Designing a nanobody against a Synergistales phosphomannomutase

The target, phosphomannomutase from Synergistales (possibly a single domain of it): MLSDIPVYYSTAETRVPCSEETKFEVIEKIKESALKDFDAITVDGVRILYPRGWGLVRASNTQPVLVARAEGKTQKDLEEYAADLKYRMMKAGVEDFDWEY

The starting nanobody binder, numbered sequentially along its chain: EVQLVESGGGVVQPGGSLRLSCVASRIIVGEYYMAWYRQTPGNQRDWLATITIAGATAYADSVKGRFTVSRDNAKNTVYLQMNSLRPEDTALYYCRDQIKGYWGQGTLVTVSS

Structure prediction before any mutation:
């Protein structure tokens, strides 16, 4: 017997190294980049509002990391939005990383 | 099965130029975030440039102003134009699909006088 469960696809919360000295400046660069192309919520880091999902990145208050996550309505949506958020993070100076799932 | 095949590497003098190509099969490059990386022995692969589905581009600071990523959708090919080459640009250069994570096998660039 199958129940009706909404299926949304997401990364796990992914911790990405970013120095204490630069992590808030990196977040500001990501905000600027995101707002050129999308709506975004900027109260705690930046939550980019994609057509069928979202991406979130924020600076940790206690560790030298950024914390990032993405969600999409389909696996393809998730993969595209995760790639877009990673693109903006790397453009802002974040070193390459792999998403956790 | 997706394949990415890089070409265009070679030996060039400092200050010279090369254009690398990445020909894809089983994916359409214009529907993907495509990137260039490079690797020297004993080191991690370093990101250089990305071109998005929309055609926007970004570059690592070390290559900004000297390298240009582009694509030709009719040839299903991504390019890296490398100008003002320096000895520290010597590396194995890789194309990567940033959505699914496929890598090419690499093409060697040597910058030596």
């Amino acid at each position: 017997m199958l129940s009706d469960i909404p299926v949304y696809y997401s990364t796990a919360e992914t911790r990405v190294p970013c120095s204490e000295e630069t992590k808030f400046e990196v977040i500001e660069k990501i905000k600027e980049s995101a707002l050129k192309d999308f709506d975004a919520i900027t109260v705690d880091g930046v939550r980019i509002l994609y057509p069928r999902g979202w991406g979130l990145v924020r600076a940790s208050n206690t560790q030298p990391v950024l914390v990032a996550r993405a969600e999409g309505k389909t696996q393809k949506d998730l993969e595209e939005y995760a790639a877009d958020l990673k693109y903006r993070m790397m453009k802002a100076g974040v070193e390459d990383f792999d998403w956790e799932y | 099965e997706v394949q990415l095949v890089e070409s265009g590497g070679g030996v060039v003098q400092p200050g010279g130029s090369l254009r690398l190509s990445c020909v894809a099969s089983r994916i359409i490059v214009g529907e993907y975030y495509m990137a260039w990386y490079r690797q020297t022995p004993g080191n991690q692969r370093d990101w250089l440039a990305t071109i998005t589905i929309a055609g926007a581009t970004a570059y690592a600071d070390s290559v900004k102003g000297r390298f240009t990523v582009s694509r030709d959708n009719a040839k299903n090919t991504v390019y890296l134009q490398m100008n003002s080459l320096r000895p520290e640009d010597t590396a194995l250069y890789y194309c990567r699909d940033q959505i699914k994570g496929y890598w090419g096998q690499g093409t060697l660039v040597t910058v030596s006088s």

Every structure and every effect of a sequence change described here is computed, not measured.

Does T52V, in the binder's CDR2, weaken the interaction with the target?

Prediction: Yes, greatly. Valine rests against target Y87 just as threonine does, but the binder shifts position. The two side chains are similar in size, so the lost hydroxyl may matter, although the contacts do not show how. The starting design remains the current lead.

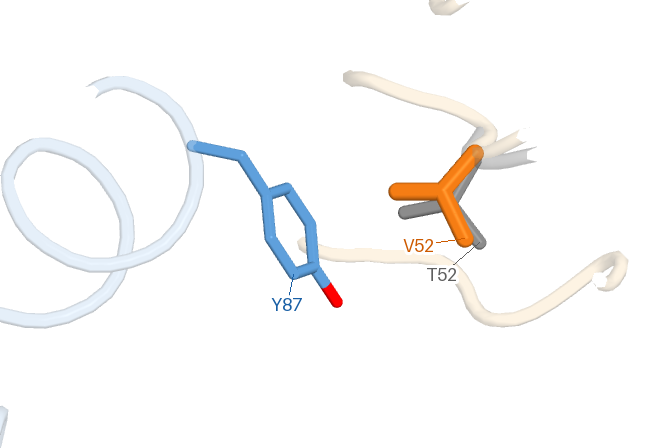
T52V beside target Y87, with the old side chain in gray, the new one in orange and target residues in blue. Dashes in these pictures mark polar contacts in a single prediction; a bond that most other predictions lack is treated as absent in the text.

Any binding penalty from I53K, also in CDR2?

Prediction: None; it's a bonus. Isoleucine lies against target E80 without answering its negative charge. Lysine forms a salt bridge with it, which probably accounts for the gain. This design becomes the current lead.

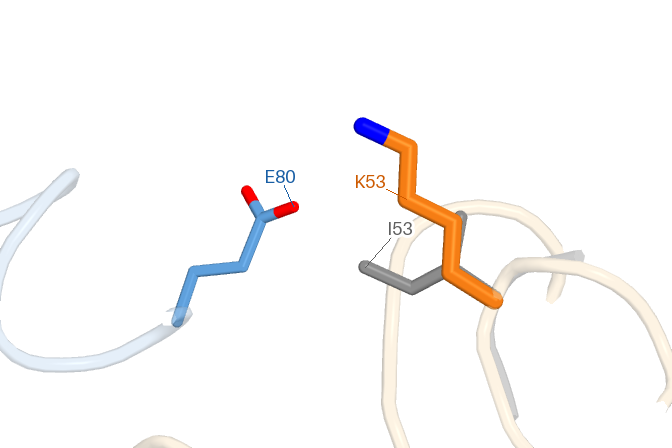
I53K beside target E80.

Do A56I and A58P together disrupt the binder's association with the target?

Prediction: Yes, severely, and no reliable binding arrangement emerges. In the current lead's CDR2, A56 grazes target Y87, while A58 sits against target Y87 and K91. Isoleucine adds bulk and proline constrains the backbone, so either could be responsible. Neither is kept.

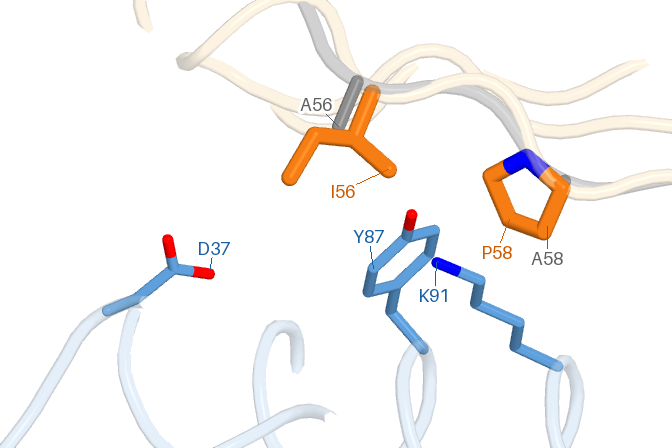
A56I and A58P laid onto the earlier pose, with target D37, Y87 and K91.

Does pairing Y33H in CDR1 with I99H in CDR3 weaken the interaction?

Prediction: Yes, by a wide margin, leaving the binder's placement uncertain. Binder Y33 lies across target A83, D84 and Y87 and hydrogen bonds to D84, while binder I99 leans on target E79. Histidine's shorter reach may not serve at position 33, but the two effects cannot be separated. Both substitutions are dropped.

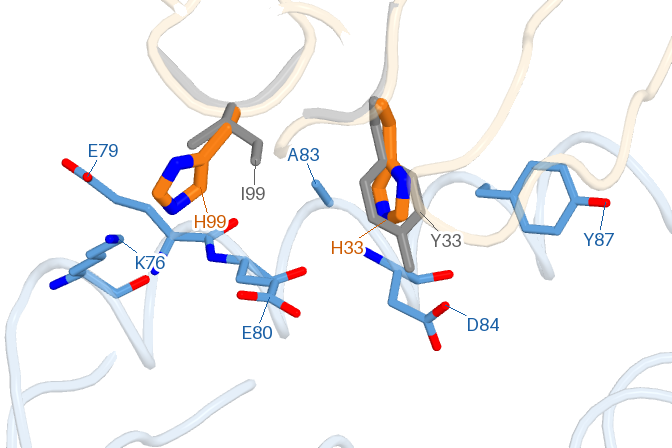
Y33H and I99H laid onto the earlier pose, with target K76, E79, E80, A83, D84 and Y87.

Any binding penalty from T50S in CDR2 with Q98N in CDR3?

Prediction: Yes, a heavy one, with no dependable model of the complex. Binder T50 presses on target Y87, and binder Q98 only brushes target A83 and K86. Each substitution removes one carbon, which might loosen the fit at either site. The current lead stands.

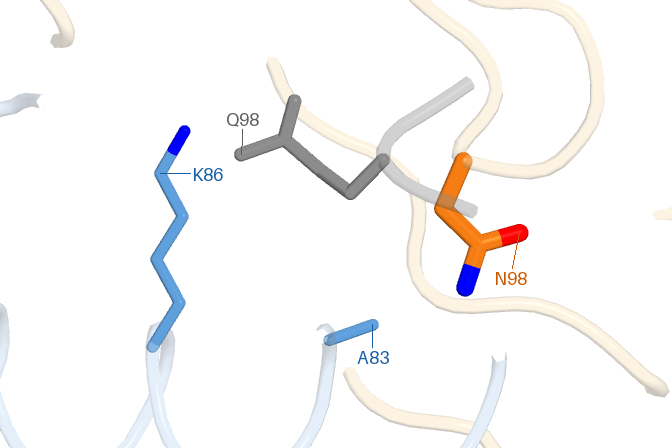
Q98N laid onto the earlier pose, with target A83 and K86.

Does Q98M disrupt the binder's association with the target?

Prediction: No, association is promoted. Methionine keeps glutamine's light contact with target A83 and K86 and also reaches target M90, a plausible partner for a flexible, nonpolar chain. Nearby, binder R96 gains a salt bridge to target D96, and binder I99 now meets target E80, so some of the benefit may be indirect. Q98M joins I53K in the current lead.

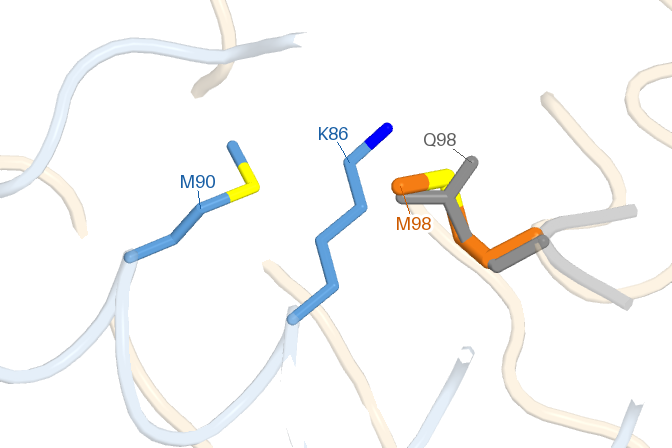
Q98M with target K86 and M90.

Does combining Y33W with K53L weaken the interaction?

Prediction: Yes, sharply, and the binder finds no convincing placement. Tryptophan is larger than tyrosine and lacks the hydroxyl suited to bonding with target D84. Leucine cannot reproduce lysine's salt bridge to target E80. Either loss could contribute, and neither substitution is retained.

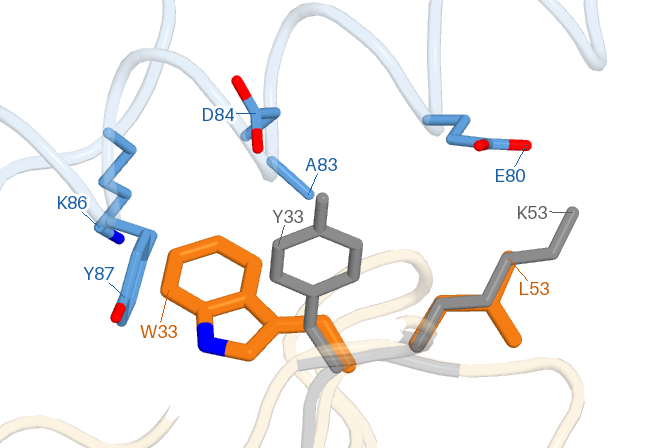
Y33W and K53L laid onto the earlier pose, with target E80, A83, D84, K86 and Y87.

Any binding penalty from I99N?

Prediction: Yes, a large one, and the bound arrangement becomes uncertain. In the current lead, isoleucine covers parts of target E79 and E80. The more polar asparagine may supply less of that packing in this setting, though no reliable structure confirms it. The current lead keeps I99.

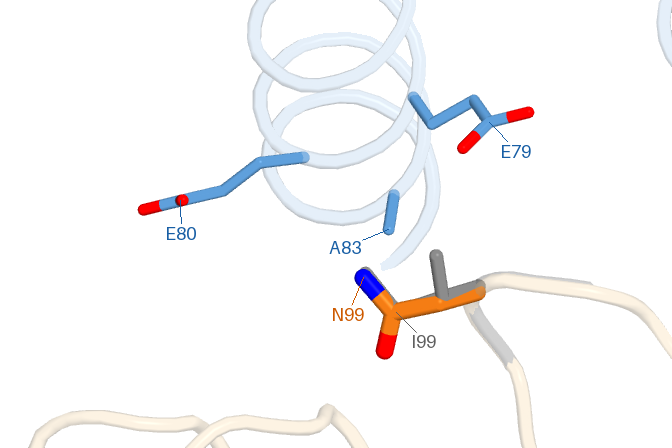
I99N laid onto the earlier pose, with target E79, E80 and A83.

Does I99N combined with A56D disrupt association?

Prediction: No, association is promoted. Binder position 56 trades its slight touch on target Y87 for a place near target D37, a like charge, and binder N99 contacts target E79 but no longer E80. Binder M98 settles more firmly on target K86, while binder R96 loses its salt bridge to target D96 and binder K100 loses its packing on target E79.

These contacts do not explain the gain. Since I99N alone fares so poorly, A56D makes the difference in its presence, but A56D is not tested alone. Both enter the current lead.

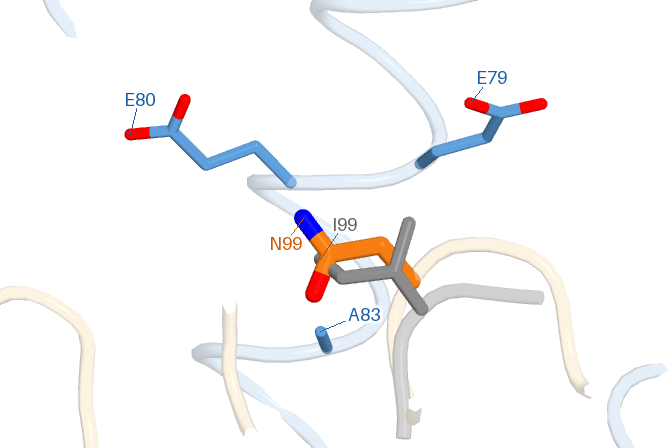
I99N with target E79, E80 and A83.

Does D56G weaken the interaction?

Prediction: Yes, drastically, with no trustworthy placement of the binder. Glycine removes the like charge near target D37, but it also frees the backbone. With N99 present, both alanine and glycine fare badly here, which suggests that a polar side chain helps hold CDR2 in shape. D56 stays.

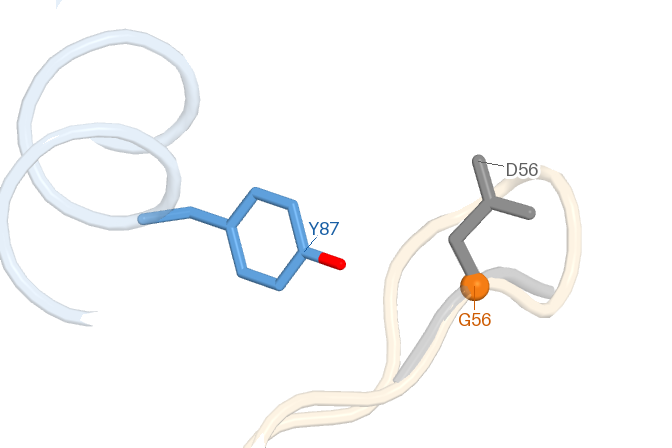
D56G laid onto the earlier pose, with target Y87.

Any binding penalty from M98Q with N99M?

Prediction: None, and no bonus either. Glutamine gives up methionine's firm contact with target K86, only skimming it and A83. Methionine at 99 extends beyond target E79 to K76 and E80, and the binder's framework W47 gains contact with target D96. Gains and losses may cancel, or both may be small. The current lead is unchanged.

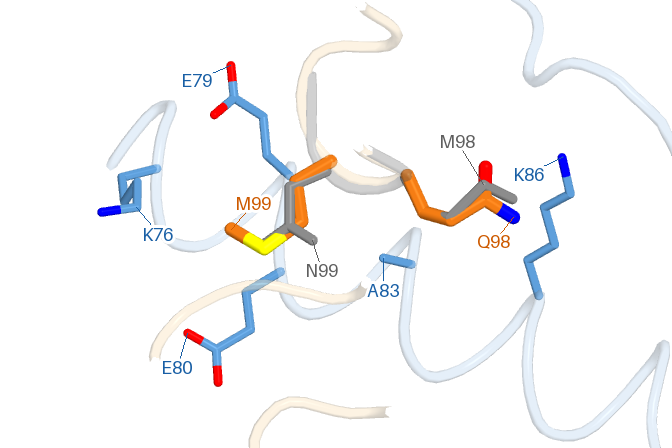
M98Q and N99M with target K76, E79, E80, A83 and K86.

Do D56S and M98Q together disrupt association?

Prediction: No, association is essentially unaffected. Serine removes the like charge near target D37 and lightly touches target Y87, while glutamine again just skims target A83 and K86. Position 56 therefore seems not to need a negative charge, at least alongside Q98. The pair is not carried forward.

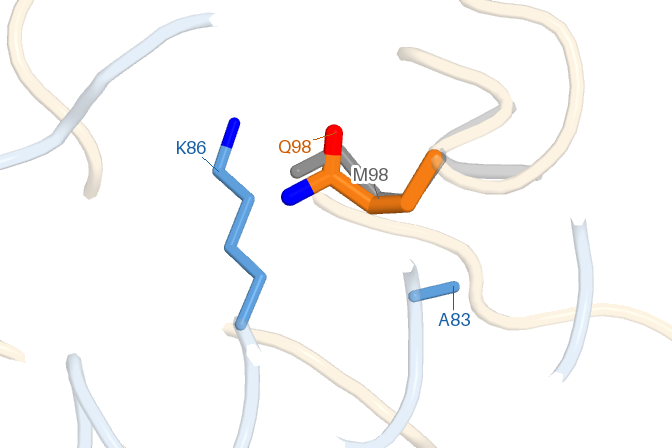
M98Q with target A83 and K86.

Does R96D, in the binder's CDR3, weaken the interaction?

Prediction: Yes, profoundly, and no credible complex results. The arginine forms a salt bridge with target D98 despite lying near the positive target K86. Aspartate might suit that lysine, but it forfeits the bridge and probably repels target D96 and D98. The current lead keeps R96.

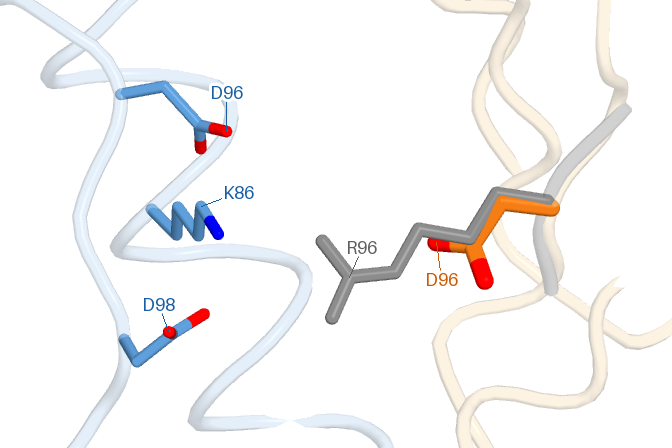
Binder R96D laid onto the earlier pose, with target K86, D96 and D98.

Any binding penalty from Y33N?

Prediction: Yes, a steep one, with the binder's position left unresolved. Asparagine can form hydrogen bonds, but it is probably too short to reach target D84 as tyrosine does, and it has no ring to lay over target A83 and Y87. This single substitution shows that position 33 matters in its own right, and the tyrosine stays.

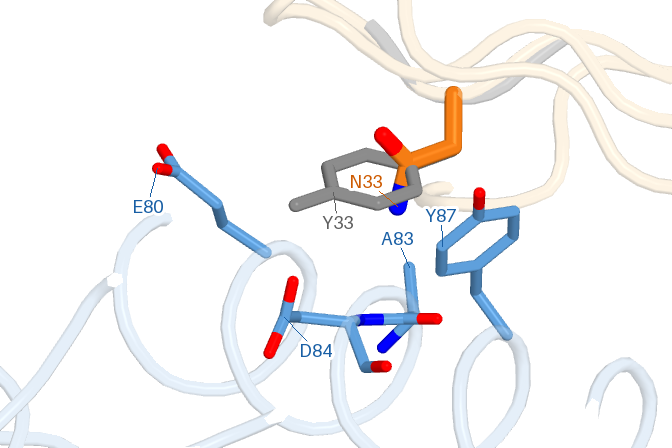
Y33N laid onto the earlier pose, with target E80, A83, D84 and Y87.

Do Y33G and T57S together disrupt association?

Prediction: Yes, strongly, and the model offers no dependable arrangement. Glycine removes the side chain that meets target A83, D84 and Y87. Binder T57, in CDR2, makes a backbone hydrogen bond to target Y87, which serine could in principle keep. Y33G is thus the likelier cause, though it is not isolated. Both are discarded.

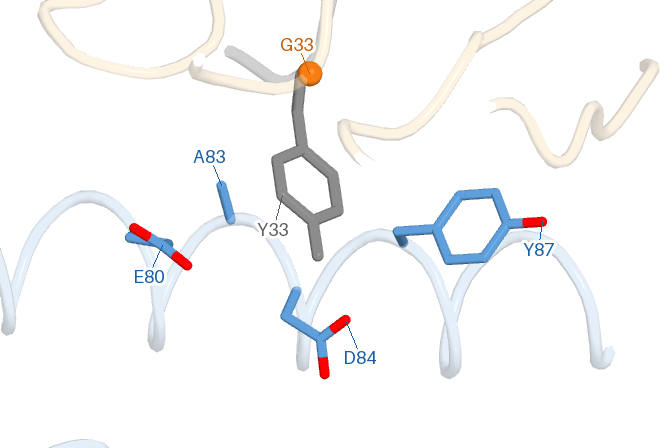
Y33G laid onto the earlier pose, with target E80, A83, D84 and Y87.

Does A58Y weaken the interaction?

Prediction: Yes, greatly, leaving no clear way for the binder to sit. Alanine's methyl group fits against target Y87 and K91, where a tyrosine ring probably lacks room. The current lead retains A58.

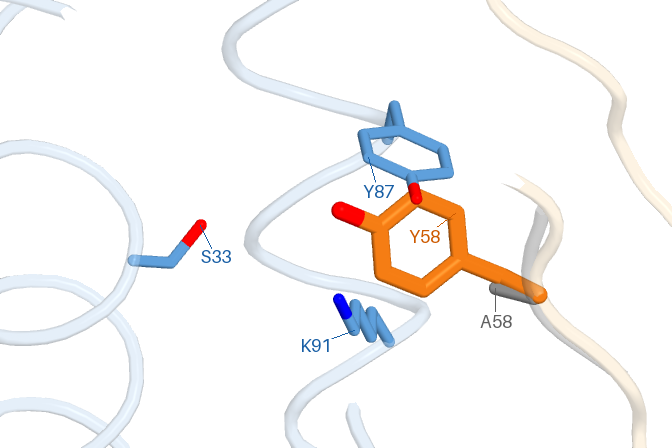
A58Y laid onto the earlier pose, with target S33, Y87 and K91.

Any binding penalty from N99Y?

Prediction: Yes, a large one. Asparagine contacts only target E79, whereas tyrosine spreads over E79, E80 and A83, so the contacts alone do not explain the loss. The rigid ring may fit less comfortably than the flexible methionine tolerated alongside Q98. N99 stays.

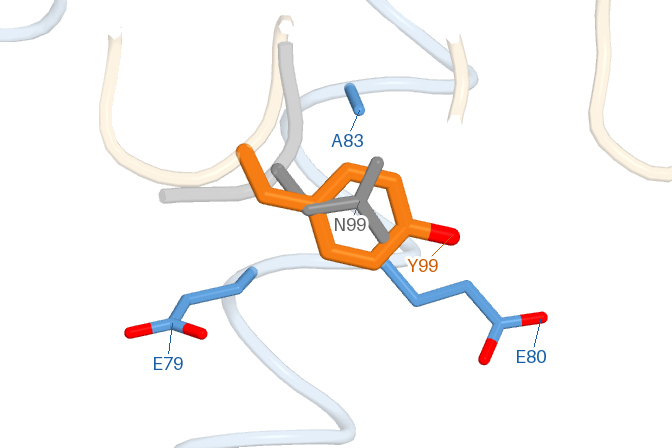
N99Y with target E79, E80 and A83.

The best design overall carries I53K, A56D, Q98M and I99N. It has a confidently modelled interface and is predicted to bind far better than the start.

Its sequence: EVQLVESGGGVVQPGGSLRLSCVASRIIVGEYYMAWYRQTPGNQRDWLATITKAGDTAYADSVKGRFTVSRDNAKNTVYLQMNSLRPEDTALYYCRDMNKGYWGQGTLVTVSS

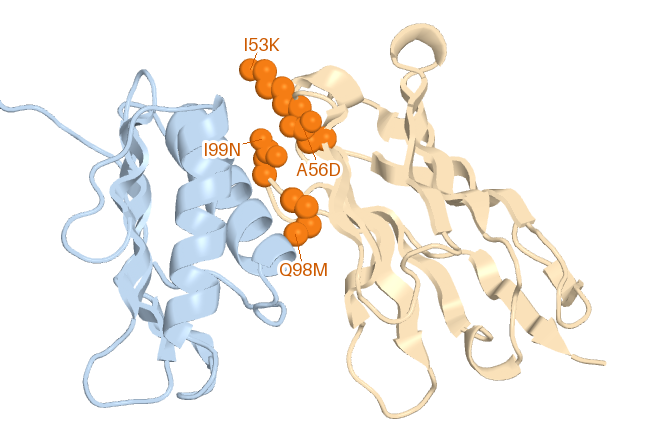
The final complex, with the target in pale blue, the binder in pale orange and the side chains that differ from the start as orange spheres.

What does this target want from a binder?

The predictions favor a close fit around the helical face bearing target Y87. Binder Y33 supplies an aromatic ring and a hydrogen bond to target D84, while T50, T52, the backbone of T57 and a small A58 gather around Y87. They also favor positive side chains facing the target's acidic residues: binder K53 with E80, R96 with D98, and K100 with E79. In the binder's framework, Y37 hydrogen bonds to target D96 and W47 rests on target M90, although neither these two nor K100 is tested by substitution.

Other binder positions depend on context. The predictions favor a small polar residue at 56, aspartate or serine, when 99 is asparagine. Position 98 accepts methionine or glutamine, and 99 accepts isoleucine, asparagine or methionine given suitable residues elsewhere. They argue against replacing Y33, reversing the charge at 96, or placing valine at 52, glycine at 56, or tyrosine at 58 or 99.